# Side-chain changes in a nanobody against the RNA polymerase delta subunit

The HTH HARE-type domain of the probable DNA-directed RNA polymerase subunit delta from Bacillus anthracis poses a problem of mixed chemistry. Its largely helical site interleaves hydrophobic side chains with amides and hydroxyls, so a binder must cover nonpolar surface while compensating polar groups for the water they lose.

Target sequence: CSMIEVVHSVLGDKRQATTFNELVQEIAQVLGLSQEQVNAKIAQFYTDLNIDGRFINLGENRWGLRSW

Starting nanobody (VHH): QVQLQESGGGLVQAGGSLRLSCTTSGRTSGIIALSWFRQAPGEEREFVGAIQISGGRTDYADSVKGRFTISRDNAKNTFYLQMNSLKTEDTAVYYCAALAYPSDDSYEPDEYWGQGTQVTVSS

Here is the predicted structure of the unmutated complex.
């Protein structure tokens, strides 16, 4: 599973706005990533999240699904 | 903490060009990525593009791809959004934002935002 698909699943389950840091922590837990692995991927993940039309930046470090 | 200040906004005719600047200050060593967003009245804030500090990779929203270019000046802690072939629908307040770690020992990066600069494209 890619980090983006994990985020989509996590937000679908939560059904509420979630901070970027909280999403990162949930992804790390689901994929079993070490902090070093997270740090190496975080910039690309942030970019992917911004580009993907399924996700919306709600401001104040809050993210959600556009389909909500 | 990281501070950001946009400049370069203004009024421009459709088909014209404008370059925005984002000057970063404070704890800039922790910056991971710099992004441009925009928001028109009554609309959601829209991603425009980003540059990853490591490696310099840029990515753009489909609506601006081919017209807008992000660049940086390493010596000046300044990032640019070059906007070409401007359209009236590009009218918005443009924000620069940074994803940055607040300290060397933090694993929790935060988003930091500028105050915005108005871009108005007239026909």

All structures and outcomes are computed, so they are plausible estimates rather than measurements. Numbering is sequential along each chain, and all changes are in the binder. Each mutant is built on and compared with the incumbent, the best design so far.

## 1. Ala50→Leu/Gln52→Lys

In CDR2, Ala50 grazes target Thr47, while Gln52 rests against target Ala43 and Gln44 and hydrogen-bonds to the latter. The mutant is predicted to outperform the starting design and becomes the incumbent.

Leu50 packs against Thr47, and Lys52 keeps the Ala43 contact and Gln44 bond. Binder Trp113 meets target Asn57, while binder Arg57 loses its bond to Gln44. Fuller coverage of Thr47 may explain the gain, though neither change is tested alone.

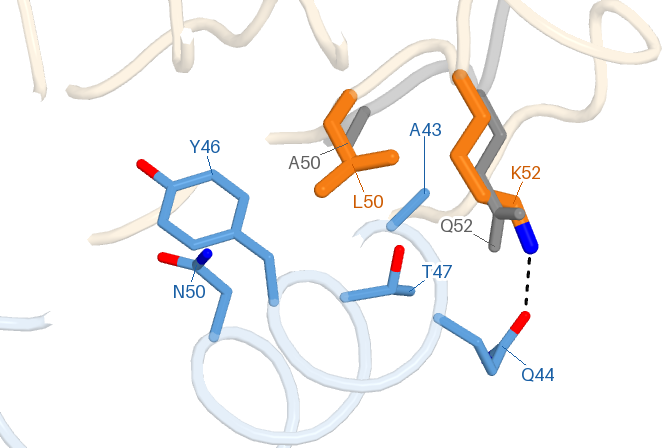
Gln52→Lys/Ala50→Leu near target Ala43, Gln44 and Thr47, with old side chains gray, new ones orange and target residues blue. Dashes in these pictures mark polar contacts in a single prediction; the text goes by what most predictions agree on, which may be fewer bonds.

## 2. Ile32→Phe/Glu111→Leu

Ile32 in CDR1 touches target Ile42 and Ala43; Glu111 in CDR3 hydrogen-bonds to target Tyr46 and Asn57. Carrying these changes, the binder is expected to bind far worse. No reliable pose emerges. Leucine cannot form glutamate's side-chain bonds, and phenylalanine may crowd the helix.

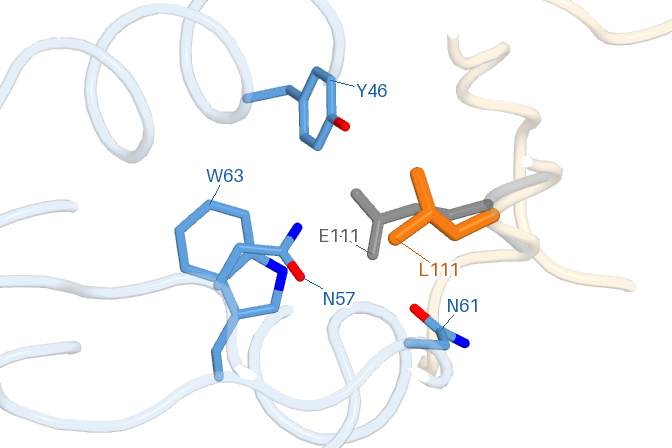
Glu111→Leu, overlaid on the incumbent's pose, near target Tyr46 and Asn57.

## 3. Ile32→Leu/Leu99→Ile/Tyr101→Leu/Pro109→Asn

Ile32 changes alongside three CDR3 residues: Leu99 contacts target Phe20 and Tyr46, Tyr101 hydrogen-bonds to target Asn39, and Pro109 lies against target Phe20 and Ile42. The computed effect on binding is strongly destabilizing. The new contacts are uncertain, but reshaping several nonpolar side chains while removing a hydroxyl could spoil the fit.

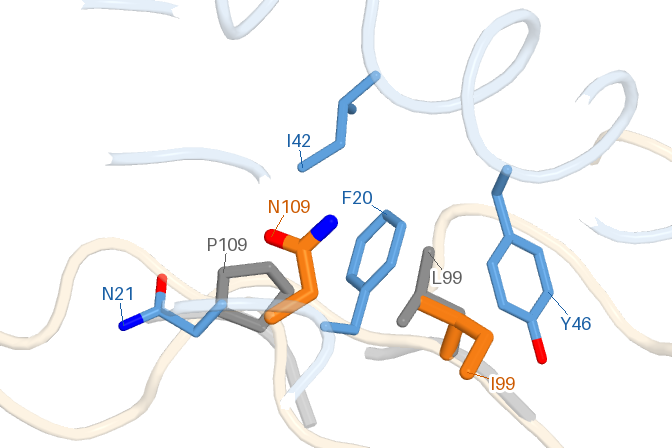
Leu99→Ile/Pro109→Asn, overlaid near target Phe20, Ile42 and Tyr46.

## 4. Asp110→Tyr/Glu111→Ser

In CDR3, Asp110 hydrogen-bonds to target Asn61, beside Glu111's bonds to target Tyr46 and Asn57. This mutant falls far short of the incumbent in predicted binding. It cannot be placed with confidence, perhaps because both carboxylates are gone and serine is too short to reach glutamate's partners.

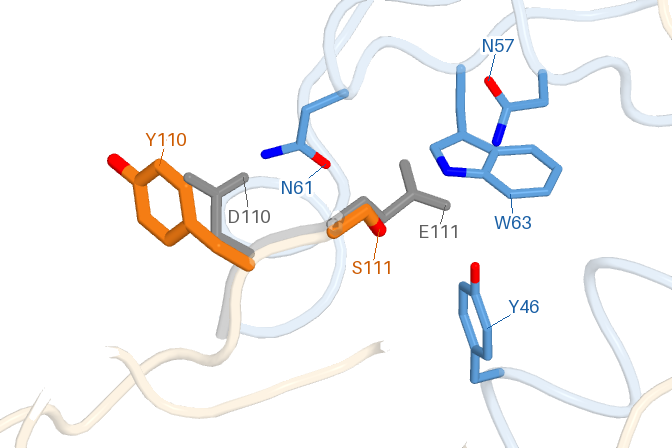
Glu111→Ser/Asp110→Tyr, overlaid near target Tyr46, Asn57 and Asn61.

## 5. Glu108→Asp/Pro109→Thr

Glu108 in CDR3 leans on target Asn21, and Pro109 on target Phe20 and Ile42. With this pair, the binder is predicted to bind better, and both changes are carried forward.

Asp108 still touches Asn21 and now hydrogen-bonds to it and to target Gln25. Thr109 trades proline's packing for a backbone bond to Asn21. The shorter acid may suit these amides, and replacing proline frees a backbone NH; either could account for the gain.

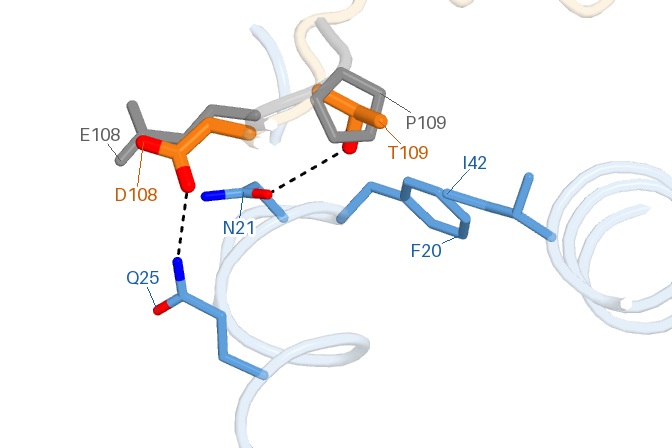
Pro109→Thr/Glu108→Asp near target Phe20, Asn21, Gln25 and Ile42.

## 6. Ile32→Phe/Ser35→Ile/Leu99→Met/Glu111→Leu

Ile32 contacts target Ile42 and Ala43, Ser35 in CDR1 brushes target Tyr46, and Leu99 meets target Phe20 and Tyr46. Glu111 now bonds to target Tyr46, Asn57 and Trp63, and through its backbone to target Asn61. The changes are modelled as severely destabilizing for binding, with no dependable pose. Lost hydrogen bonds and crowding around Tyr46 are both plausible causes.

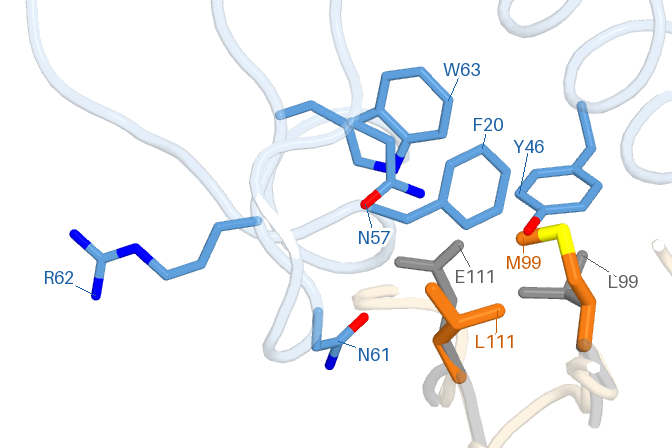
Glu111→Leu/Leu99→Met, overlaid near target Phe20, Tyr46, Asn57 and Trp63.

## 7. Ser35→Ile/Glu111→Ser

Both residues face target Tyr46, Ser35 loosely and Glu111 through a hydrogen bond. The mutant is predicted to underperform the incumbent by a wide margin. Its placement is unresolved. Ile32 and Leu99 are intact here, which strengthens suspicion of the missing carboxylate, although Ile35 may also contribute.

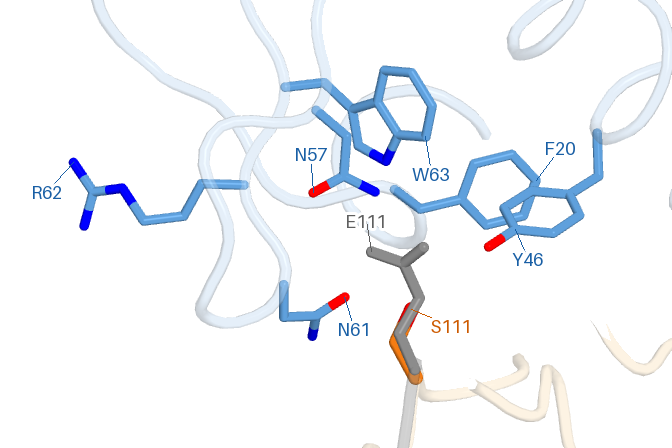
Glu111→Ser, overlaid near target Tyr46, Asn57 and Trp63.

## 8. Ile32→Glu/Glu111→Val

Ile32 covers target Ile42 and Ala43, while Glu111 links target Tyr46, Asn57 and Trp63. So altered, the binder is expected to bind much more weakly. No trustworthy complex results. Both changes seem mismatched, putting charge beside nonpolar groups and hydrocarbon among hydrogen-bond donors.

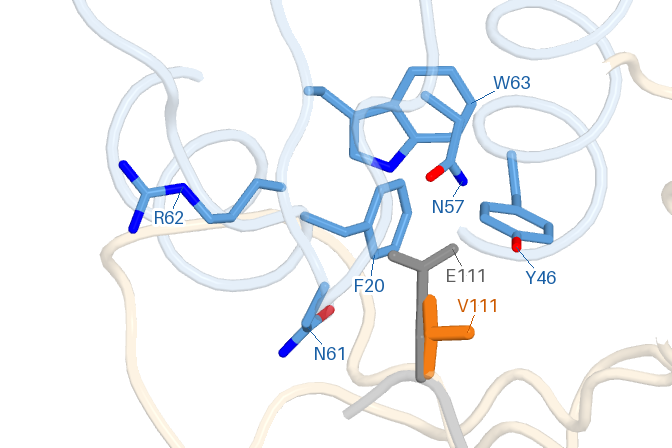
Glu111→Val, overlaid near target Tyr46, Asn57 and Trp63.

## 9. Asp108→Tyr/Thr109→His

Asp108 hydrogen-bonds to target Asn21 and Gln25, and the Thr109 backbone to Asn21. The predicted result is a large destabilization of binding. The geometry is uncertain, but two rings may be too bulky where this loop approaches Asn21.

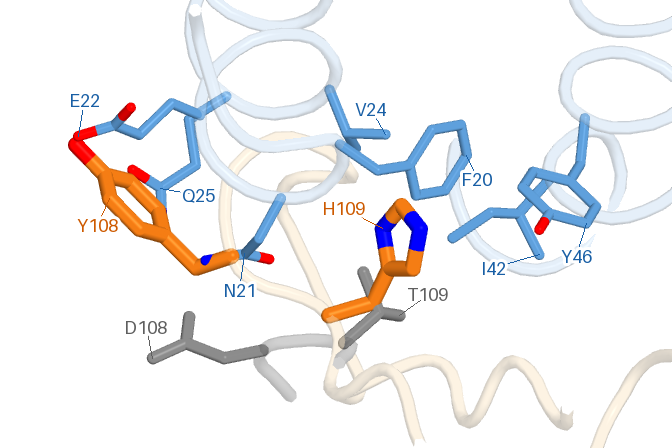
Thr109→His/Asp108→Tyr, overlaid near target Phe20, Asn21 and Gln25.

## 10. Leu50→Phe/Asp59→Ser/Leu99→Phe/Tyr107→Ile

In CDR2, Leu50 contacts target Tyr46 and Thr47, and Asp59 target Thr47 and Ile51. In CDR3, Leu99 meets target Phe20 and Tyr46, and Tyr107 target Gln35. This mutant trails the incumbent badly in computed binding and finds no convincing pose. Two phenylalanines might overfill the space around Tyr46, while the smaller replacements could surrender packing.

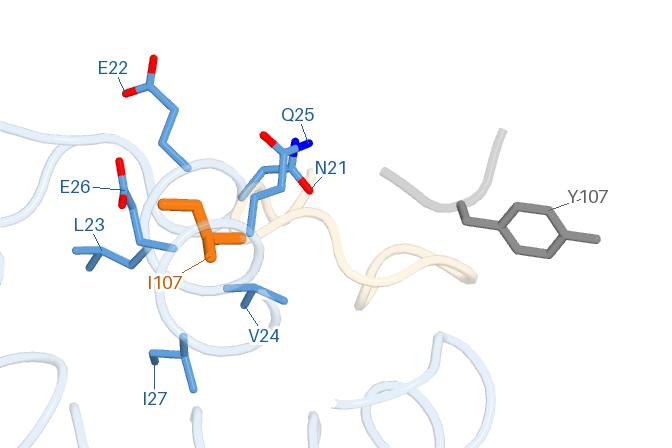
Tyr107→Ile, overlaid near target Asn21, Val24 and Gln25.

## 11. Ile32→Trp/Lys52→Asn/Asp108→Arg/Glu111→Tyr

Ile32 sits against target Ile42 and Ala43; Lys52, Asp108 and Glu111 make hydrogen bonds that include target Gln44, Asn21 and Tyr46, respectively. With all four replaced, the binder is predicted to bind far worse. Contacts cannot be assigned, and added bulk, charge reversal and lost bonds are inseparable as explanations.

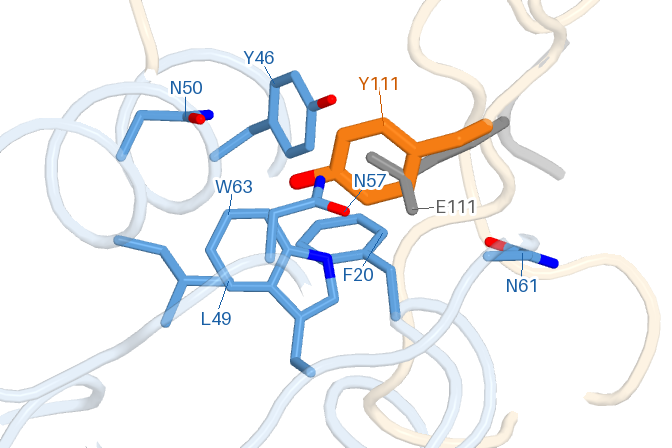
Glu111→Tyr, overlaid near target Tyr46, Asn50, Asn57 and Trp63.

## 12. Ala33→Glu/Ser35→Arg

These small CDR1 residues only skim target Tyr46. Their replacement is computed to destabilize binding greatly. No pose is well supported; burying long, charged side chains beside the aromatic ring is probably costly.

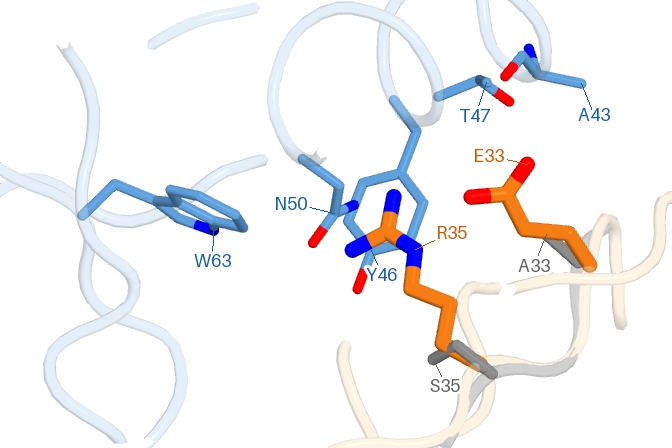
Ser35→Arg/Ala33→Glu, overlaid near target Ala43, Tyr46 and Asn50.

## 13. Ile32→Val/Asp108→Gln/Thr109→His/Glu111→His

Ile32 touches target Ile42 and Ala43, Asp108 and Thr109 bond to target Asn21, and Glu111 engages target Tyr46, Asn57 and Trp63. The mutant's predicted binding lies far below the incumbent's. Its orientation is uncertain, possibly because both of these polar CDR3 attachments are disturbed together.

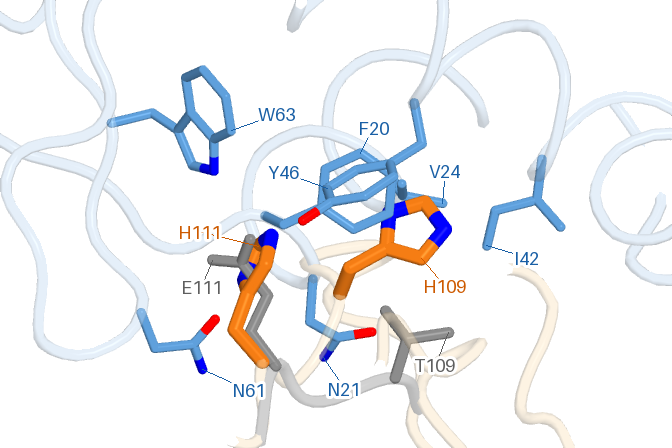
Glu111→His/Thr109→His, overlaid near target Asn21, Tyr46 and Trp63.

## 14. Tyr101→Phe/Thr109→Val

Tyr101 hydrogen-bonds to target Asn39, and the Thr109 backbone to target Asn21. Without these residues' hydroxyls, the binder is expected to bind worse.

Phe101 merely rests against Asn39. Val109 keeps the backbone bond and adds packing with target Phe20, Asn21 and Ile42, while binder Ile32 loses target Ala43. The added packing apparently fails to repay the lost polar chemistry.

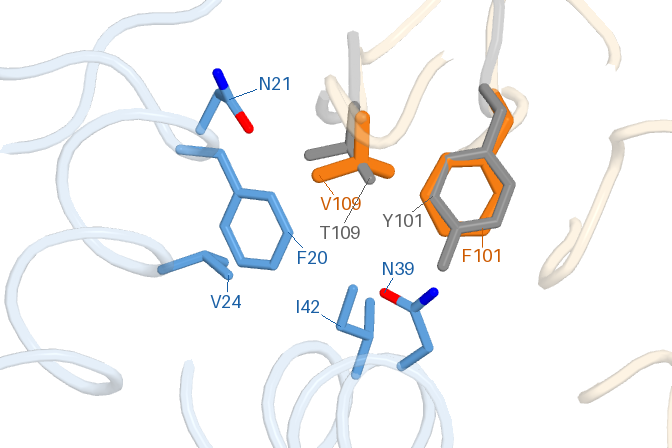
Thr109→Val/Tyr101→Phe near target Phe20, Asn21, Asn39 and Ile42.

## 15. Ala33→Leu/Leu50→Ala/Lys52→Gln/Pro102→Ile

Ala33 scarcely reaches target Tyr46, and Pro102 in CDR3 has no persistent target contact. Leu50, against target Tyr46 and Thr47, and Lys52, at target Ala43 and Gln44, revert to their starting identities. The combination is predicted to be strongly stabilizing for binding and becomes the incumbent.

Leu33 packs against Ala43 and Tyr46, Ala50 only grazes Thr47, Gln52 keeps lysine's contacts, and Ile102 finds no steady partner. Binder Arg57 regains its Gln44 bond, framework Phe37 shifts from target Asn57 to Asn50, and binder Glu111 bonds to the backbone of target Asn61. Binder Ile32 loses its packing. Leu33 may cover the helix more effectively than Leu50, with the reversions readmitting Arg57, but no single change can be credited.

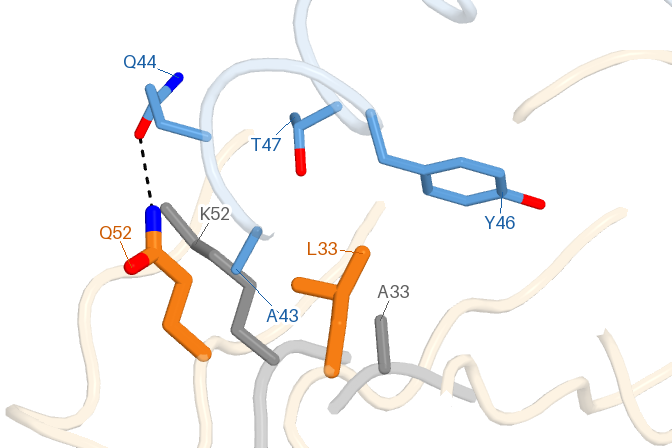
Lys52→Gln/Ala33→Leu near target Ala43, Gln44, Tyr46 and Thr47.

## 16. Asp108→Gln/Glu111→Tyr

Asp108 now simply packs against target Asn21; Glu111 bonds to target Tyr46, Asn57 and the Asn61 backbone. This mutant is predicted to bind far less well than the incumbent.

Gln108 adds a hydrogen bond to Asn21 and binder Leu99 regains target Phe20, but Tyr111 retains only packing against Tyr46. Loss of glutamate's hydrogen bonds is the likeliest cause.

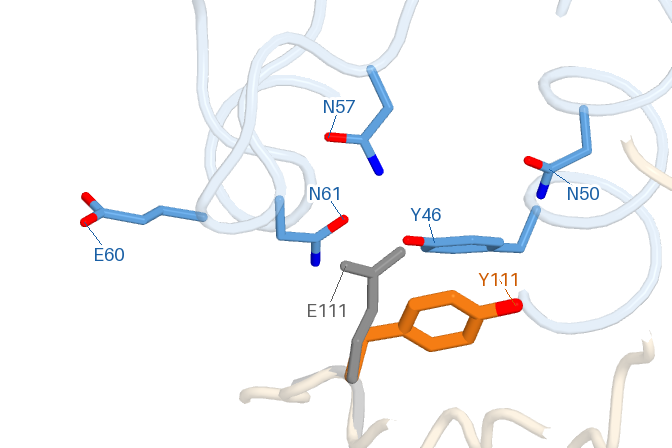
Glu111→Tyr near target Tyr46, Asn57 and Asn61.

## What the target wants from a binder

The best design overall is mutant 15, with a confidently modelled interface and far better predicted binding than the start. Its net changes are Ala33→Leu/Pro102→Ile/Glu108→Asp/Pro109→Thr.

Final sequence: QVQLQESGGGLVQAGGSLRLSCTTSGRTSGIILLSWFRQAPGEEREFVGAIQISGGRTDYADSVKGRFTISRDNAKNTFYLQMNSLKTEDTAVYYCAALAYISDDSYDTDEYWGQGTQVTVSS

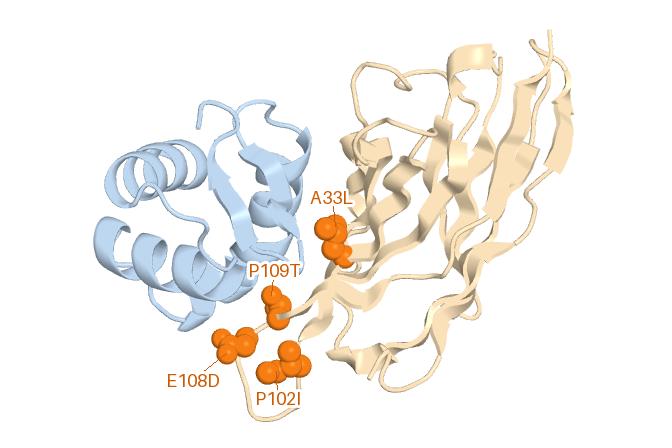
The final complex, with the target pale blue, the binder pale orange and side chains differing from the start as orange spheres.

The predictions favor surrounding target Tyr46 with both kinds of chemistry: aliphatic packing from binder Leu33 and Leu99, and a carboxylate from binder Glu111 that also reaches target Asn57 and Asn61. Every mutant lacking Glu111 fares far worse, although each carries other changes too.

The target's other amides are mostly best served by polar partners: compact binder Asp108 and Thr109 at Asn21, binder Tyr101 at Asn39, and binder Gln52 and Arg57 at Gln44. Binder Asp59 and Tyr107 add packing at target Thr47 and Gln35, respectively. The framework, never varied here, supplies Phe37 and Phe47 around target Asn50 and Ile51, and a salt bridge from Glu44 to target Arg66.

Judged from combined changes, the predictions disfavor replacing Glu111, placing long charged residues at binder positions 33 and 35, installing rings at 108 and 109, and exchanging the hydroxyls at 101 and 109 for nonpolar contact.